Mutating an antibody Fv against an mRNA interferase

The target was an mRNA interferase from the Terrabacteria group: MTERSLRPWQVWWVDFNPRIGHEQAGLRPAVVISTAFECALPNGLTIVVPCTNTDRSLPYQPRLGSLNQPTFAMCDHVKSISQQRLRRRHSARITPEEIDRIKFALRGIIDIN

The starting Fv, with its heavy and light chains each numbered sequentially, was: VH: QVQLVQSGAEVKKPGSSVKVSCKASGGSVSKQLLSWVRQAPGQGLEWMGWIHSFLEATNYAQKFQGRVIITADESSNTAYMELNSLKSEDTAVYYCAKLDVVVQLGGGLKLVYFINIWGQGTMVTVSS VL: DIVLTQTPLSLPVSLGDQASISCRSSQSLQLGEGINGLHWYLQKPGQSPKLLIYKATDRASGVPDRFSGSGSGTDFTLKISRVEAEDLGVYFCSQVDQSPRITFGAGTKLELK

Modelled complex:
């Protein structure tokens, strides 16, 4: 079952259709940022950072060099989604350095002190 | 509080390059969104570009694209702006400046950026 | 490209006068309801610029309450209720877009009559 394999910092192909407002649309990579505890909750939700292949040179969209195409983690688009939108796990593993950059960017956006 | 201290005044010949340094204290240079802004004598302010080295992001004003290189060195806690192919029109005071960001909600997350902290400026004079 | 037009370019005053400086943007700087990305700086002779007002209306730390900012969208105003000698210098408006890319107004010189 896919939710049992869901863990923090995995990259998944996520279905963002239908599009709502200015949200990222279509099948796109996203980084799971939910804790292991939240991933295991029976509420069917997870918190992700959507990715884009468009380099907008934005400081809060750090580059993920571990994926085999140009990919940028849109930390300013962080959102909660249904786990049913997680279509398949991406084969890439993001590095500890990339994780640290995403964490740093999110701390600049979310008041979690 | 982050503070920014810049290198001293320089006199350069046309066609040469200048590299201005900006040393941070009270915080890591690599974790700041650092911008470079210049001001020709008696003129207004002109944005050149910025770097966030920890997030590996840079952006250059179109006017300076191809002539300016902005870098940071974490080991010395210093950022640099290098301007190549200098002309007399490049005579100016060069400032490094820290961009702050505040987060606002307005149909999603909105990031409001502004310069809060300025270095003291570095006069660069380009003359024959 | 966003262009900021300041008026007047020179503003002669007597100490104790009220002063008013205008900044007009070529595009709306409204980022959301009540949120405007327009900022004001004062540059005293021989000094770096210093932040006075950010988000059109918010005073920076240590800025006296005789400074107030107003406006929204494309039209913004900086007011000084009672000009003091330390207020003399050049005032710049500035905007930072979502990239973030920065532009400045040409400046308004506040000077004694």
């Amino acid at each position: 079952m896919t939710e049992r394999s869901l863990r923090p910092w995995q990259v998944w192909w996520v279905d963002f259709n239908p599009r709502i407002g200015h949200e990222q649309a279509g099948l796109r990579p996203a980084v799971v940022i939910s804790t292991a505890f939240e991933c295991a909750l029976p509420n069917g939700l997870t918190i992700v950072v959507p990715c884009t292949n468009t380099d907008r040179s934005l400081p809060y969209q750090p580059r993920l060099g571990s994926l085999n195409q140009p990919t940028f983690a849109m930390c300013d688009h962080v959102k909660s989604i249904s786990q049913q939108r997680l279509r398949r796990r991406h084969s890439a593993r993001i590095t500890p350095e990339e994780i640290d950059r995403i964490k740093f960017a999110l701390r600049g956006i979310i008041d979690i002190n | 509080q982050v503070q920014l201290v810049q290198s001293g005044a320089e006199v350069k010949k046309p066609g040469s390059s200048v590299k201005v340094s900006c040393k941070a204290s009270g915080g890591s240079v690599s974790k700041q969104l650092l911008s470079w802004v210049r001001q020709a004598p008696g003129q207004g302010l002109e944005w050149m570009g910025w770097i966030h080295s920890f997030l590996e992001a840079t952006n250059y004003a179109q006017k300076f694209q191809g002539r300016v290189i902005i870098t940071a060195d974490e080991s010395s806690n210093t950022a640099y702006m290098e301007l190549n192919s200098l002309k007399s029109e490049d005579t100016a005071v060069y400032y490094c400046a820290k961009l702050d960001v505040v987060v606002q909600l307005g149909g999603g997350l909105k990031l409001v950026y502004f310069i809060n902290i300025w270095g003291q400026g570095t006069m660069v004079t380009v003359s024959s | 490209d966003i262009v900021l037009t300041q008026t007047p370019l020179s503003l002669p005053v007597s100490l104790g006068d009220q002063a008013s400086i205008s900044c007009r943007s070529s595009q709306s700087l409204q980022l959301g309801e009540g949120i405007n990305g327009l900022h004001w700086y004062l540059q005293k002779p021989g000094q770096s610029p210093k932040l006075l007002i950010y988000k059109a209306t918010d005073r920076a730390s240590g800025v006296p309450d005789r400074f107030s900012g107003s406006g929204s969208g494309t039209d913004f105003t900086l007011k000084i209720s009672r000009v003091e000698a330390e207020d003399l210098g050049v005032y710049f408006c500035s905007q930072v877009d979502q990239s973030p890319r920065i532009t400045f107004g040409a400046g308004t010189k506040l000077e004694l009559k």

All structures and outcomes here were computed predictions, and none was tested by experiment.

1. Heavy W50Y/V101A/L109R ranked far lower than the starting design, which remained the incumbent. Originally, heavy W50 lay against target P59, heavy V101 against target Y60, and heavy L109 against target I109. The variant could not be placed reliably on the target, so its contacts were unknown. Shrinking two hydrophobic side chains and putting a charge beside an isoleucine could each have been costly, but their effects could not be separated.

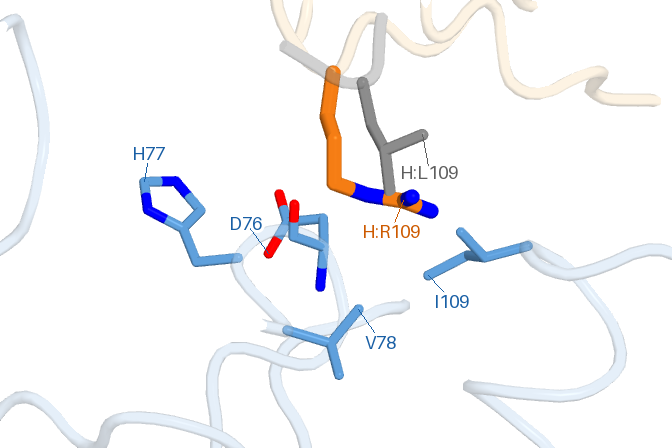
Heavy L109R is overlaid on the earlier design's pose near target D76, H77, V78 and I109, with the old side chain gray, the new one orange and the target's residues blue. Here and below, any dashes link polar atoms that lie close in one sampled model; the text follows the consensus of the predictions, so the two can differ.

2. Heavy F54L was predicted to impair binding severely. The phenylalanine had rested on the helical target residues D100, R101 and F104 and made a backbone hydrogen bond to R101. With leucine, no dependable binding arrangement emerged. Leucine is also hydrophobic, so the size and flat face of the ring probably mattered here.

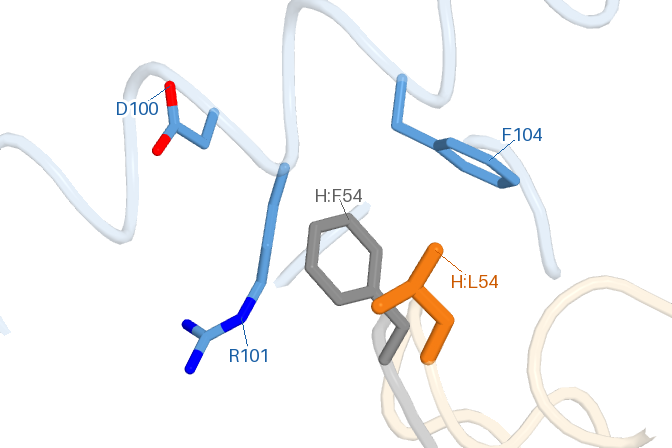
Heavy F54L is shown with target D100, R101 and F104.

3. Light Q30L was computed to be neutral and was not kept. Neither glutamine nor leucine at this CDR-L1 position made lasting contact with the target. Elsewhere, heavy L111 gained a contact with target I109, without an appreciable effect on the ranking.

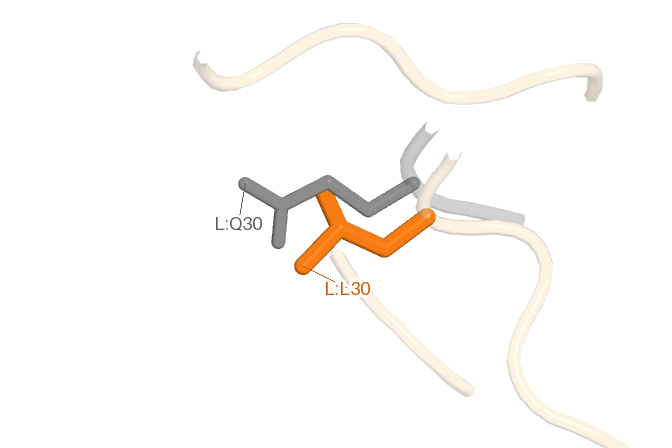
Light Q30L is shown with no target residue near enough to draw.

4. Heavy N59Q was predicted to improve binding and gave a new incumbent. The asparagine in CDR-H2 had only grazed target S57, whereas glutamine packed against that loop residue and hydrogen-bonded to its backbone. Glutamine carries the same amide on a chain one methylene longer, which likely supplied the missing reach.

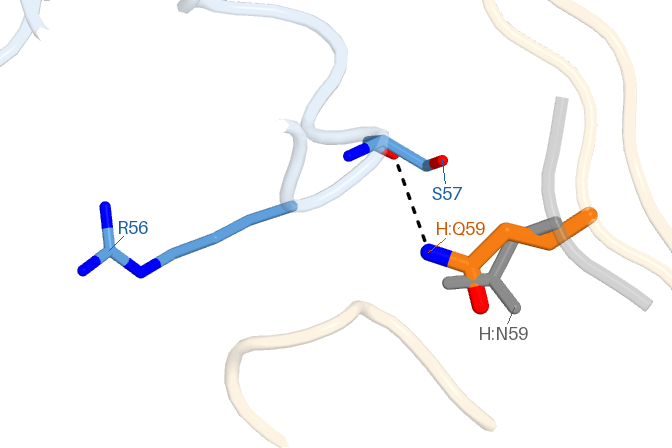
Heavy N59Q is shown with target R56 and S57.

5. The CDR-H3 pair heavy L111F/Y113S was computed to be strongly unfavorable and was dropped. In the incumbent, heavy L111 touched target Y60 and I109, and heavy Y113 also lay against target Y60. The variant's position on the target was uncertain. Serine may have stripped away packing around the target tyrosine, or phenylalanine may have crowded it, but neither mutation was tried alone.

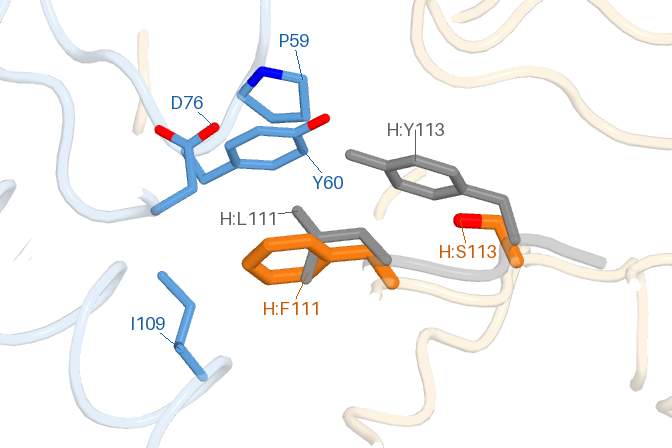
Heavy L111F/Y113S is shown with target P59, Y60, D76 and I109.

6. With heavy F54W, the Fv was predicted to bind much worse than the incumbent. The phenylalanine's fit against target D100, R101 and F104 gave way to a complex too uncertain to interpret. Tryptophan is still aromatic, but its double ring may have been too bulky. Taken with the leucine result, this suggested a site matched closely to phenylalanine, which stayed.

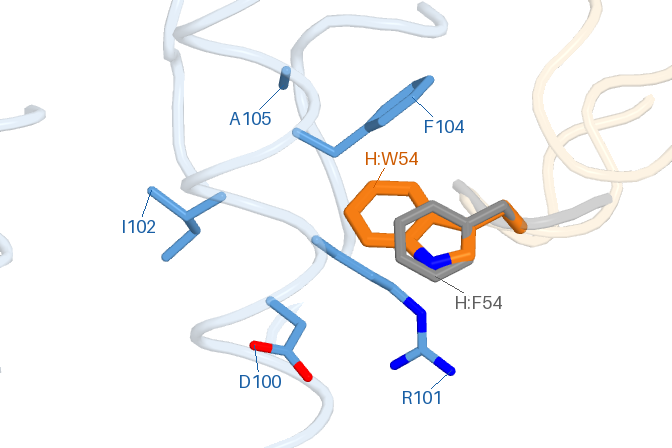
Heavy F54W is overlaid on the earlier design's pose near target D100, R101, I102, F104 and A105.

7. Heavy K31L ranked far lower than the incumbent and was discarded. The CDR-H1 lysine had leaned on target F104, and the leucine variant yielded no trustworthy placement. Lysine can lay its long, flexible chain along an aromatic ring while keeping its charged tip in water. A shorter, branched leucine may have been unable to mimic this, although the contacts did not establish the cause.

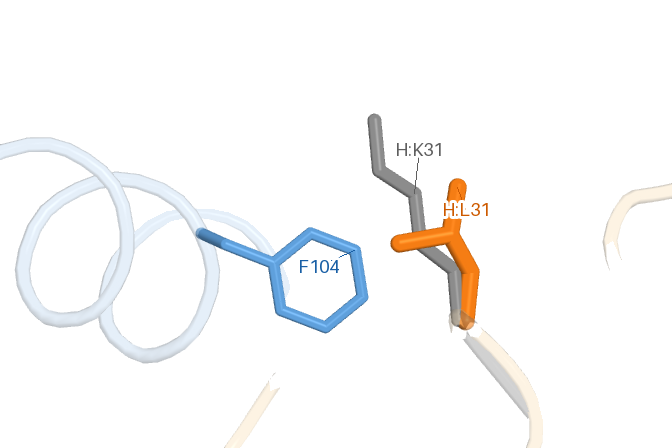
Heavy K31L is shown with target F104.

8. Heavy L55F was computed to be highly unfavorable, so leucine was retained. It had bridged two parts of the target, touching P59 in a loop and R101 and F104 in a helix. No reliable contacts could be assigned to the phenylalanine. A larger, rigid ring plausibly did not fit between those surfaces.

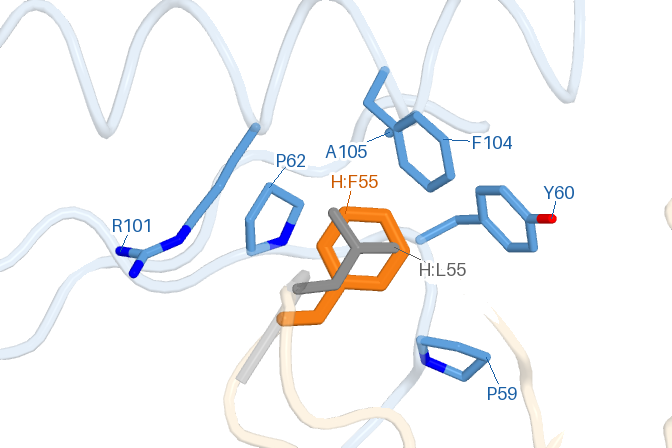
Heavy L55F is shown with target P59, Y60, P62, R101, F104 and A105.

9. Heavy L33F was predicted to impair binding greatly, and the incumbent stood. This CDR-H1 leucine had been one of several side chains gathered around target P59, and the variant lacked a well-defined binding mode. With the proline already closely surrounded, there may have been no room for added bulk from this direction.

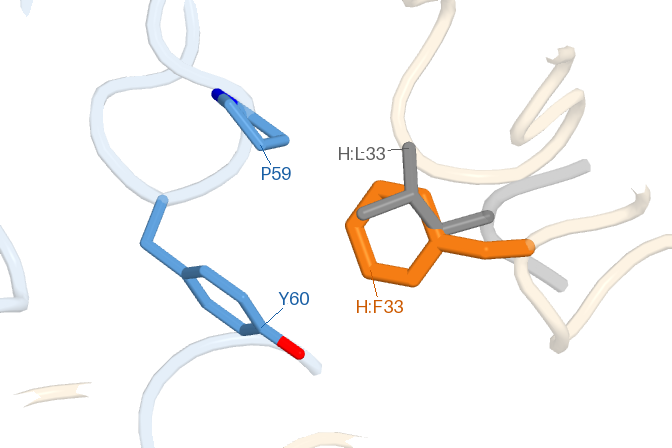
Heavy L33F is shown with target P59 and Y60.

10. Heavy L109I ranked higher and joined heavy N59Q in the incumbent. Although the leucine had met target I109 in the starting design, by this stage it only brushed target D76. The isoleucine packed against both target D76 and target I109. The two side chains are isomers, so the gain probably came from shape, with a branch nearer the backbone suiting this surface better.

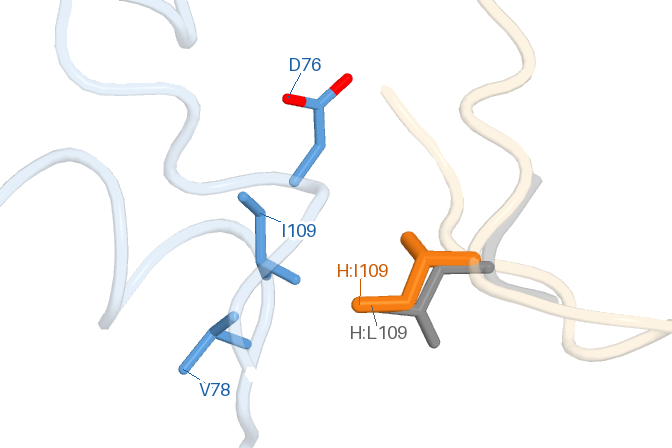
Heavy L109I is shown with target D76, V78 and I109.

11. Heavy V101L left predicted binding essentially unchanged and was not adopted. Valine and leucine both rested against target Y60. The extra carbon appeared to be tolerated, but it reached no new partner.

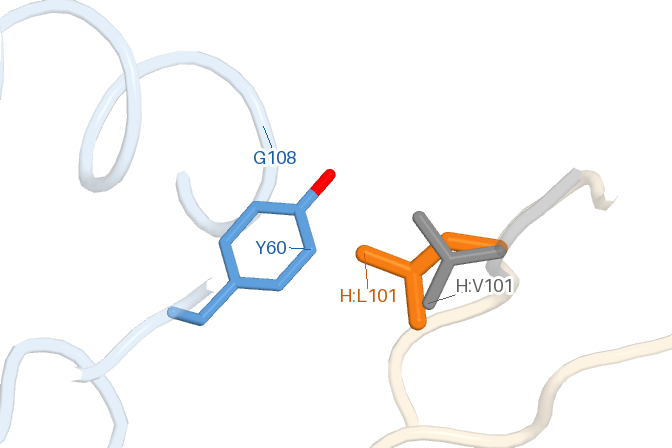
Heavy V101L is shown with target Y60 and G108.

12. The heavy V101F/V103L variant was predicted to bind worse and was set aside. Heavy F101 kept the valine's contact with target Y60 and added target G108, while heavy L103 touched target I109 just as its predecessor had. However, heavy Y113 lost its contact with target Y60. The added bulk may have displaced that neighbor, though neither mutation could be blamed individually. A new contact had to be weighed against what was lost around it.

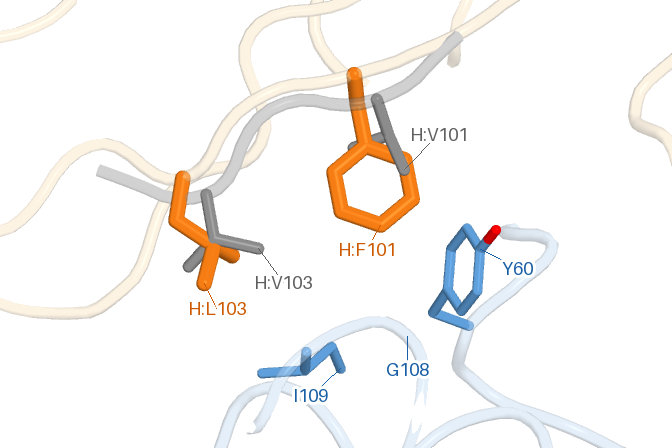
Heavy V101F/V103L is shown with target Y60, G108 and I109.

13. The combination heavy T58W/light P100L was computed to be favorable, and both mutations entered the incumbent. At heavy position 58, tryptophan merely skimmed target S57, as threonine had. In CDR-L3, the proline had touched only target P59, whereas leucine reached target L58 as well. Elsewhere, heavy H52 gained a contact with target P59, and heavy L111 gained one with target D76. Broader hydrophobic coverage of the target loop was a plausible explanation, but neither mutation was tested alone.

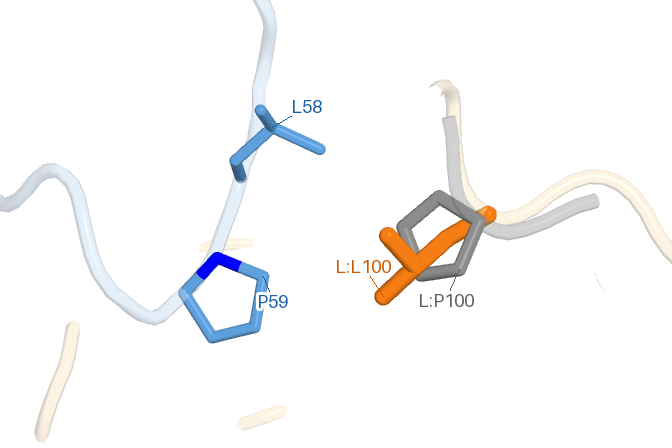
Light P100L is shown with target L58 and P59.

14. Heavy S53H/V101L/G106S was predicted to bind better and became the incumbent. Heavy positions 53 and 106 had no persistent contact with the target before or after, and heavy L101 lay against target Y60 as valine had. The contacts therefore did not explain the gain. Because heavy V101L alone had been neutral in an earlier incumbent, the other mutations or the combination may have acted indirectly, perhaps through loop conformation.

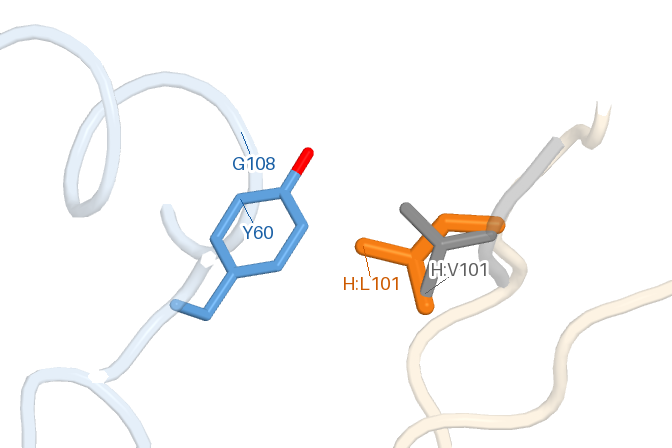
Heavy V101L is shown with target Y60 and G108.

This last variant was the best overall, carrying heavy S53H/T58W/N59Q/V101L/G106S/L109I and light P100L. It ranked far higher than the starting design, and its interface was predicted with confidence. Its sequence was: VH: QVQLVQSGAEVKKPGSSVKVSCKASGGSVSKQLLSWVRQAPGQGLEWMGWIHHFLEAWQYAQKFQGRVIITADESSNTAYMELNSLKSEDTAVYYCAKLDLVVQLSGGIKLVYFINIWGQGTMVTVSS VL: DIVLTQTPLSLPVSLGDQASISCRSSQSLQLGEGINGLHWYLQKPGQSPKLLIYKATDRASGVPDRFSGSGSGTDFTLKISRVEAEDLGVYFCSQVDQSLRITFGAGTKLELK

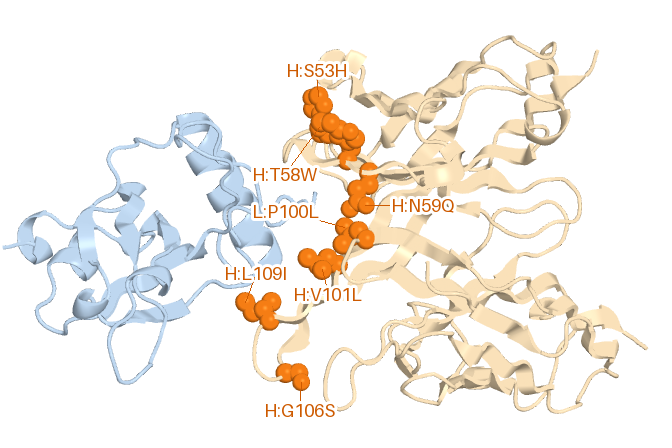
The whole final complex is shown with the target pale blue, the Fv pale orange and the side chains that differ from the start as orange spheres.

Overall, the predictions favored a largely hydrophobic interface, closely fitted to the target's helical surface and neighboring loops. On the helix, heavy F54 covered target D100, R101 and F104, and was preferred to both leucine and tryptophan. Heavy L55 linked that patch to target P59, heavy K31 and H52 lay against target F104, and heavy E56 formed a salt bridge with target R101. Lysine was preferred to leucine at heavy position 31, while heavy H52 and E56 were never varied.

Around target P59 and Y60, the favored design used aliphatic and aromatic side chains. Heavy L33 and W50 and light L100 met the proline, and heavy L111 and Y113 met the tyrosine, with either valine or leucine acceptable at heavy position 101. The two gains traceable to single mutations were both conservative changes: glutamine at heavy position 59, long enough to hydrogen-bond to the backbone of target S57, and isoleucine at heavy position 109, shaped to meet target D76 and I109.

The predictions disfavored larger aromatic side chains at heavy positions 33, 54 and 55. They also disfavored the combinations heavy W50Y/V101A/L109R, L111F/Y113S and V101F/V103L, each of which altered several established contacts at once. They favored preserving the well-packed core and adjusting reach or shape where a side chain only just met the target.